The target is a YbaK/aminoacyl-tRNA synthetase-associated domain-containing protein from Actinomycetes. Its binding site spans several strands and nearby helices and loops, mixing exposed hydrophobic side chains with arginines and lysine.

Target sequence: MTTPPDAVLGTLSAIPALSRTDLLAEPVAAALASDALEAFVAPIDPGLADTDAFCAHYGVPLDASANAVVVRGVRGDTERFAVCMTLATRRLDVNGAIRKRLDARKASFAPLEEAVTRTGMEYGGITPIGRPADWPIWIDAAVAERPWLCIGSGIRGSKLFVPTATLLSVPGAERVDGLAREIAHEAVEN

The starting design is a 65-residue helical minibinder: NLKELIKILRSLLEEFKSESEEQQEEVYKQFQYYLFNDDDDDSEELDEVVDEFLDAYYEVQYKKQ

Here is the predicted structure of the unmutated complex.
Amino acid sequence: MTTPPDAVLGTLSAIPALSRTDLLAEPVAAALASDALEAFVAPIDPGLADTDAFCAHYGVPLDASANAVVVRGVRGDTERFAVCMTLATRRLDVNGAIRKRLDARKASFAPLEEAVTRTGMEYGGITPIGRPADWPIWIDAAVAERPWLCIGSGIRGSKLFVPTATLLSVPGAERVDGLAREIAHEAVEN
Amino acid sequence: NLKELIKILRSLLEEFKSESEEQQEEVYKQFQYYLFNDDDDDSEELDEVVDEFLDAYYEVQYKKQ
């Protein structure tokens, strides 16, 4: 049995996710079971929603923490969505690479309320596992290169830990180079 | 026109940066309204404003995940 490495878990204790479906959003639990995906869940303090605070408090590396972002693109009457995965240390190229890949004239992050409603997941817990099946999952190269990932569980009170190969095995998942760029440090002017 | 749109989006960006989290979501909805209801395309200045706004929104949104 392969478990998440201590270096990824920090101080958290994770157990097989399907042994604690009360720590998962309903669509996440259903997808894990239906696709027979191996995932581990750890309860967290939901008040530590800030990624920096979460990682600092629990000792989870920022470069193992992947964010799921719902992007909405529009061309005429056509609307398309994708779940885009990037590390907390990088920024998605929504108006460039992602807009073009969606074949959209305009693109932005989906409004948070719409993302919650469309996914059946909580604010702050959005995750690619259990998303609407017709939404592709586009995974930034930096995410795809990690051996293990910390991702949302669909609720604010827990996190999933998955082998990266598990995420890449989800139907509709695809590694995409150039999806994200390095976060430019905002300088404090002296 | 395009110049007016850019002025509006820059003003919304400044408002976004100065507001509380609750008001920031409302400002973002205004940004989306102007962006998605505009017919103009292919402007470097528009792309810059949009990229800056998206980066700013990402900082707020992803602190919650």
């Amino acid at each position: 049995m392969t478990t998440p490495p201590d270096a990824v878990l920090g101080t958290l204790s994770a157990i097989p996710a399907l042994s604690r479906t009360d720590l998962l959003a309903e669509p996440v639990a259903a997808a894990l079971a239906s696709d027979a995906l191996e995932a581990f869940v750890a309860p967290i303090d939901p008040g530590l929603a800030d990624t920096d605070a979460f990682c600092a408090h629990y000792g989870v590396p920022l470069d193992a923490s992947a964010n799921a972002v719902v992007v909405r693109g529009v061309r005429g009457d056509t609307e398309r969505f994708a779940v885009c995965m990037t590390l907390a240390t990088r920024r998605l190229d929504v108006n460039g690479a992602i807009r073009k890949r969606l074949d959209a004239r305009k693109a932005s992050f989906a409004p948070l309320e719409e993302a919650v409603t469309r996914t059946g997941m909580e604010y702050g817990g959005i995750t690619p596992i259990g998303r609407p099946a017709d939404w592709p999952i586009w995974i930034d190269a930096a995410v795809a290169e990690r051996p293990w990932l910390c991702i949302g569980s669909g609720i604010r009170g827990s996190k999933l830990f998955v082998p990266t190969a598990t995420l890449l095995s989800v139907p509709g998942a695809e590694r995409v180079d150039g999806l994200a760029r390095e976060i430019a440090h905002e300088a404090v002017e002296n | 026109n395009l110049k007016e749109l850019i002025k509006i989006l820059r003003s919304l960006l400044e408002e976004f940066k100065s507001e509380s989290e609750e008001q920031q979501e409302e400002v973002y909805k205004q940004f989306q309204y102007y962006l998605f209801n505009d017919d103009d395309d292919d402007s470097e200045e528009l792309d810059e404003v949009v990229d800056e706004f998206l980066d700013a929104y990402y900082e707020v949104q992803y602190k919650k995940q």

All structures and binding effects described here are computed, with none measured in the lab. Each variant is built on and compared with the incumbent, the best design so far.

## Variant 1: F36→K, Q65→N

With F36→K and Q65→N, computed binding goes down. In the binder's second helix, F36 rests against target V74, K106, A107 and S108, whereas lysine only grazes K106. Trading a hydrophobic ring for a positive charge beside another lysine is the likely cost, since the binder's terminal N65 keeps the old glutamine's contacts. The starting design remains the incumbent.

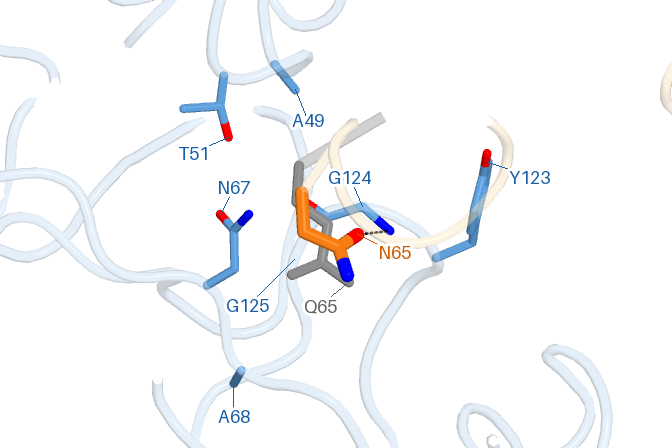
Q65→N near target T51, Y123 and G124, with the old side chain gray, the new one orange and target residues blue. Here and below, any dashes link polar atoms that lie close in one sampled model; the text follows the consensus of the predictions, so the two can differ.

## Variant 2: V50→I, Q65→N

Pairing V50→I with Q65→N is expected to enhance affinity. In the third helix, isoleucine meets target N95 as valine did, and its extra carbon may improve the fit. Binder N65 has no lasting contact this time, while binder Q61 gains a hydrogen bond to target Y123. Both mutations carry forward.

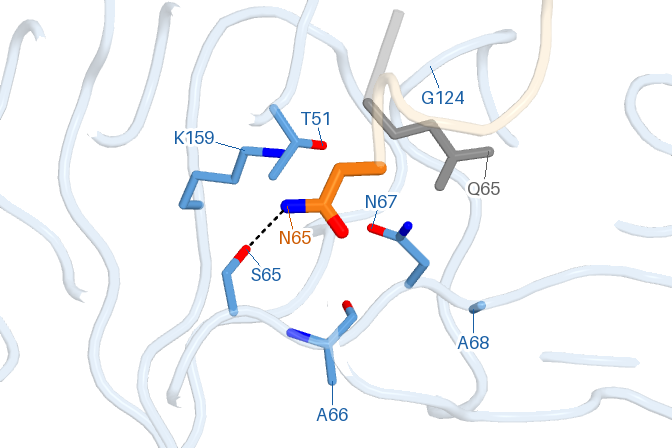
Q65→N with target T51, G124 and K159.

## Variant 3: I50→R, D55→E

The variant carrying I50→R and D55→E is expected to be a weaker binder. Arginine still lies against target N95, but binder D47 loses its hydrogen bond to that residue. Binder D55 forms salt bridges with target R91 and R181, and the longer glutamate keeps only the first, suggesting that reach matters as well as charge. Neither mutation is kept.

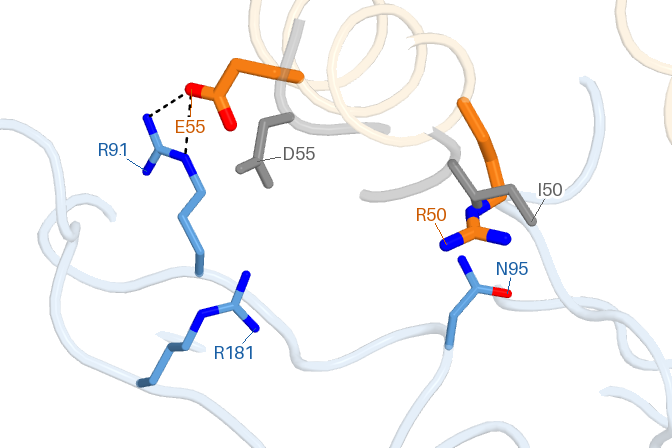
I50→R and D55→E with target R91, N95 and R181.

## Variant 4: Y62→F, K64→R

Computed binding goes up with Y62→F and K64→R, making this the incumbent. In the binder's tail, R64 gains a backbone hydrogen bond with target D50. Binder F62, however, exchanges the tyrosine's packing against target V69 and F109 for glancing contacts, so the interface explains the gain only partly.

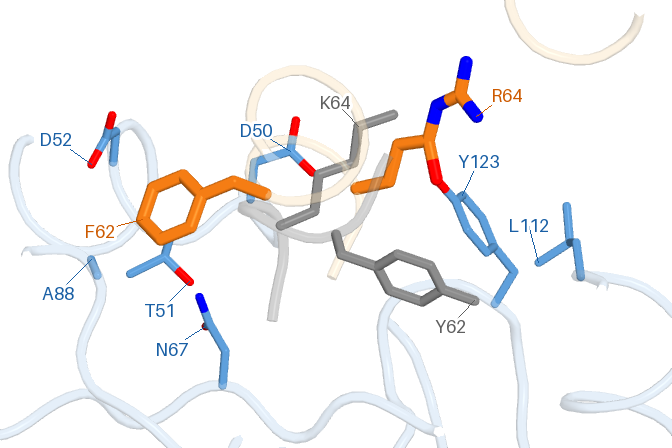
Y62→F and K64→R near target D50, T51 and N67.

## Variant 5: Q32→M, F36→W, Q61→I, R64→N

Together, Q32→M, F36→W, Q61→I and R64→N are expected to reduce affinity. Methionine cannot reproduce binder Q32's hydrogen bonds to target S108 and F109. The bulky tryptophan touches target R72 and V74 but leaves K106 through S108. Isoleucine settles against target Y123, while asparagine loses the bond to target D50. No single cause is isolated, and all four are dropped.

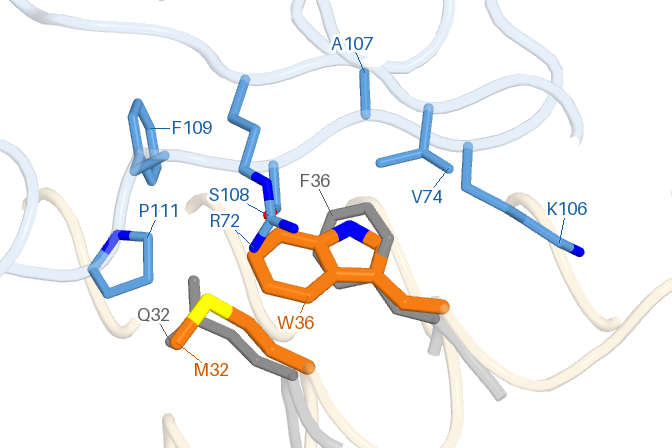
Q32→M and F36→W with target R72, V74, S108 and P111.

## Variant 6: Q32→E, F36→L

Q32→E and F36→L are expected to make a stronger binder. Glutamate gives up the bond to target F109's backbone, but keeps the one to S108 and adds a salt bridge with R72. Leucine preserves most of the phenylalanine's contacts and also reaches target R72. Adding a complementary charge while retaining hydrophobic cover plausibly helps, and both join the incumbent.

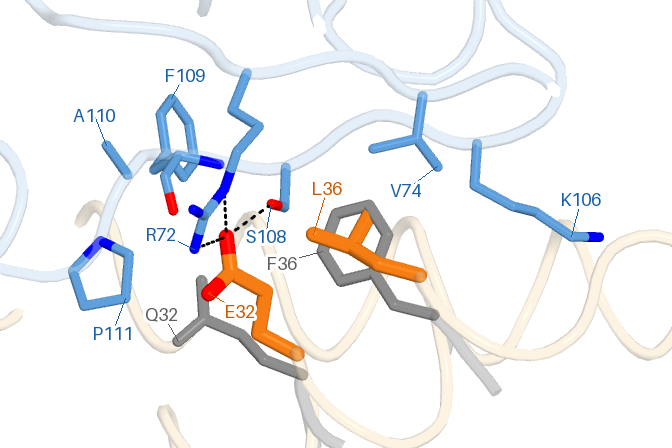
Q32→E and F36→L with target R72, V74, K106 and S108.

## Variant 7: D38→S, Y58→Q, E59→D

After D38→S, Y58→Q and E59→D, computed binding rises, and all three stay. Serine, in the loop between the second and third helices, hydrogen-bonds to target K106, which the aspartate only brushed. Glutamine retains the tyrosine's contacts with target R91 and F109 and adds a hydrogen bond to the L92 backbone. Binder D59 maintains the salt bridge to target R91.

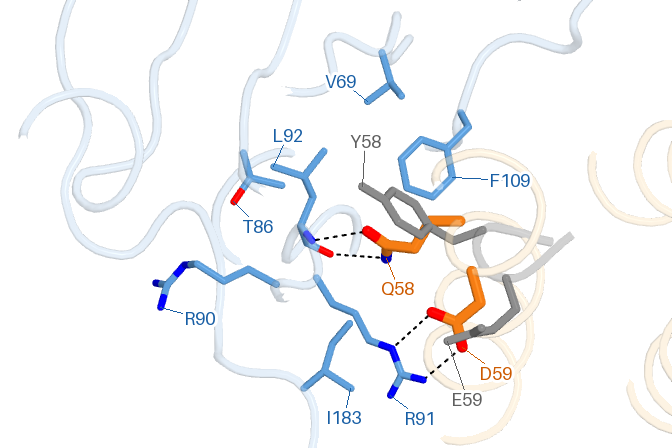
Y58→Q and E59→D with target R91, L92 and F109.

## Variant 8: Y28→H, L54→R

Y28→H with L54→R is expected to reduce affinity sharply. Histidine still touches target F109 but loses the tyrosine's bond to its backbone and the contact with P111. Arginine gains a bond to target A107, yet puts a charge against hydrophobic V94 and F109, probably a poor exchange for leucine. The incumbent stands.

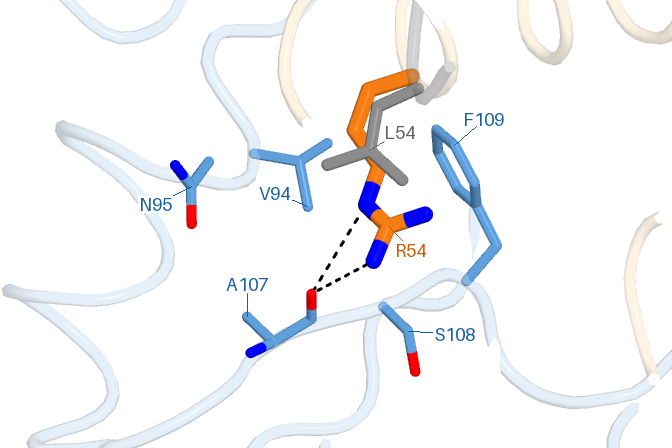
L54→R among target V94, A107, S108 and F109.

## Variant 9: Y28→R, I50→V

Computed binding falls steeply with Y28→R and I50→V, so neither is retained. Arginine merely skims target F109 and L112, without the tyrosine's hydrogen bond, and binder E25, K29 and E32 lose contacts too. Valine still meets target N95, which suggests that position 28 bears more of the cost.

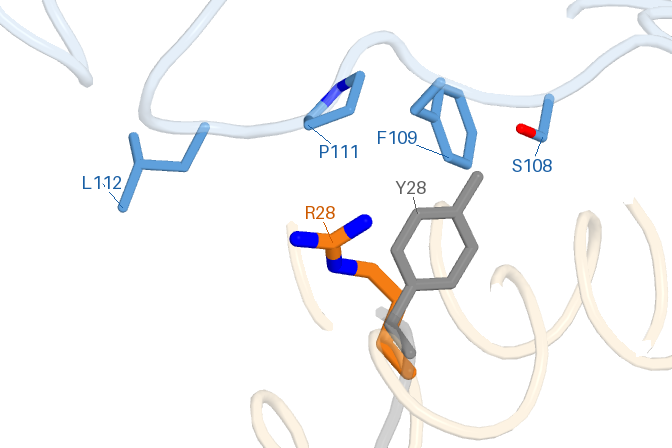
Y28→R near target F109, P111 and L112.

## Variant 10: E25→I, Y28→P

With E25→I and Y28→P, the design is expected to be a much weaker binder. Neither new residue holds on to the target, and the hydrogen bonds to its L112 and F109 backbone disappear. Proline may also distort the binder's second helix. Both are discarded.

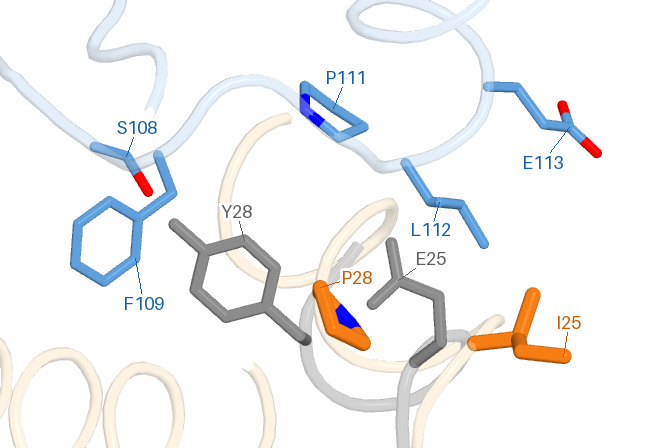
E25→I and Y28→P with target F109, P111 and L112.

## Variant 11: D51→L, K63→F

D51→L and K63→F send computed binding far down. Leucine cannot replace the aspartate's hydrogen bond to target N95, and binder D47 loses its bond there as well. Phenylalanine finds no stable partner, and the backbone bond between binder position 63 and target T51 is gone. The incumbent is unchanged.

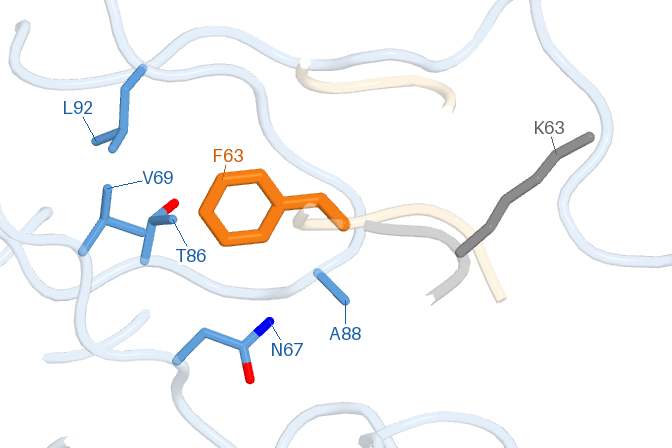
K63→F near target N67, V69 and A88, with the old binder overlaid on the new pose.

## Variant 12: E21→K, D39→E, D40→E, D42→L

The combination of E21→K, D39→E, D40→E and D42→L is expected to enhance affinity and becomes the incumbent. In the binder's loop, L42 lies against target R99 and K106, where aspartate made no lasting contact; the long carbon stems of these basic residues can accommodate a hydrophobic neighbor. The two glutamates make backbone hydrogen bonds with target R105 and K106, and binder D41 gains a salt bridge to R105. Binder K21 hardly reaches the target, so the loop seems the likelier source of the gain.

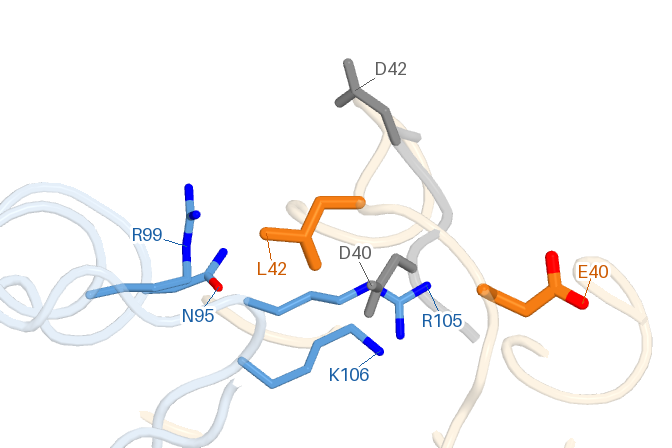
D40→E and D42→L with target R99, R105 and K106.

## Variant 13: D41→E, I50→Y

Computed binding drops with D41→E and I50→Y. Lengthening the loop's acid breaks its salt bridge with target R105. Tyrosine keeps contact with target N95 and adds a hydrogen bond to the A107 backbone, but this may not offset the lost bridge, or the ring may be too bulky. Neither carries forward.

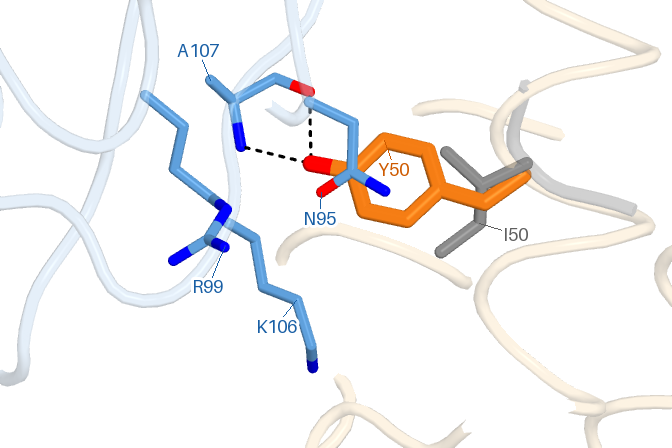
I50→Y beside target N95 and A107.

## Variant 14: Y57→V, Q58→M, K63→F

Y57→V, Q58→M and K63→F are expected to reduce affinity greatly. Valine still touches target F109, but methionine loses the bond to target L92. The binder shifts position, with its residue 63 leaving target A88 for F109, P111 and L112. That movement makes individual effects hard to separate, and the incumbent stays.

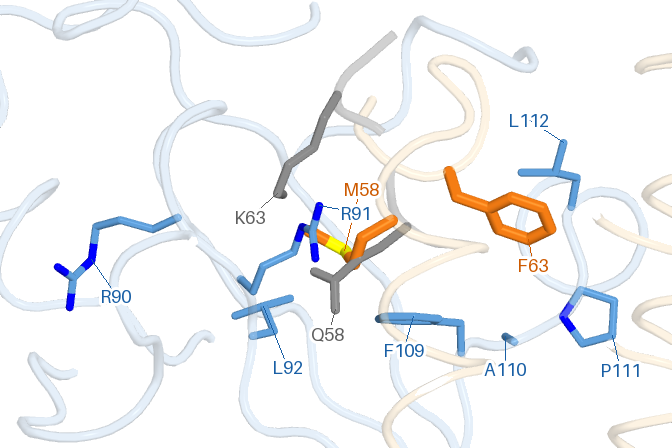
Q58→M and K63→F near target L92, F109 and P111, with the old binder overlaid on the new pose.

## Variant 15: E32→A, Q58→F

E32→A and Q58→F are expected to give a weaker binder. Alanine forfeits the salt bridge with target R72 and the hydrogen bond to S108. Phenylalanine sits against target R91 and F109 but cannot hydrogen-bond to L92. Losing these polar links is the probable cost, and both mutations are set aside.

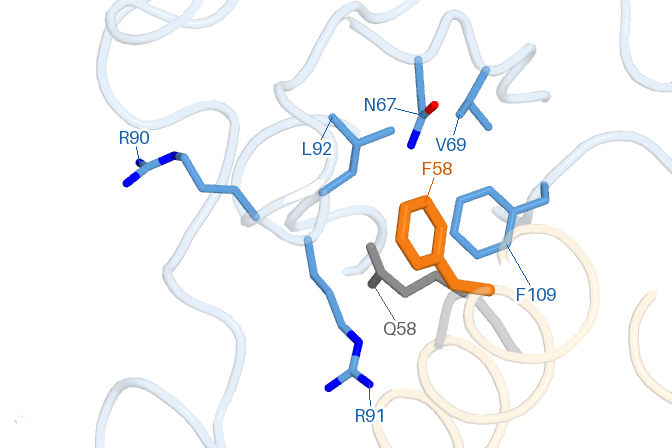
Q58→F with target R91, L92 and F109.

## What the predictions favor

Variant 12 is the best design overall and is expected to be a far stronger binder than the start.

Final sequence: NLKELIKILRSLLEEFKSESKEQQEEVYKQFEYYLLNSEEDLSEELDEVIDEFLDAYQDVQFKRN

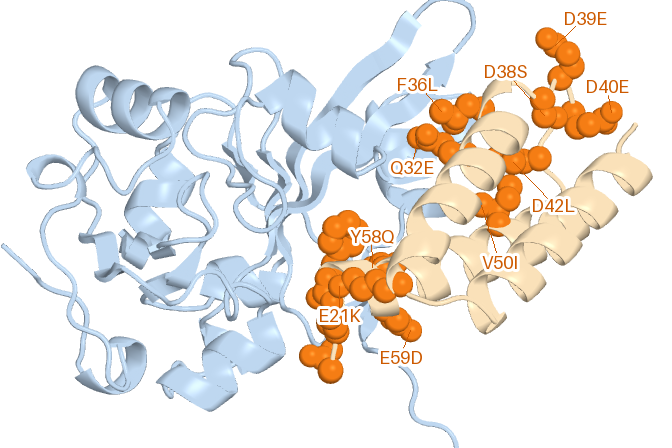
The final complex, with the target pale blue, the binder pale orange and side chains that differ from the start as orange spheres.

Because mutations always come in groups, the preferences at individual positions are inferences. On the binder's second helix, the predictions favor E25 and Y28 for hydrogen bonds to the target backbone, an acid at 32 facing target R72, and a medium-sized hydrophobic residue at 36. In the following loop, they favor aspartate at 41 and leucine at 42 against the target's basic side chains.

On the third helix, they favor aliphatic residues at 50 and 54, hydrogen-bonding aspartates at 47 and 51 around target N95, short acids at 55 and 59 facing target R91, and glutamine at 58 to reach the target backbone. In the tail, arginine at 64 pairs with target D50.

Every variant that replaces binder Y28 or introduces F63 shows a large computed loss. The predictions also argue against positive charges at binder positions 36, 50 and 54, and against nonpolar replacements for the hydrogen-bonding residues at 32, 51 and 58.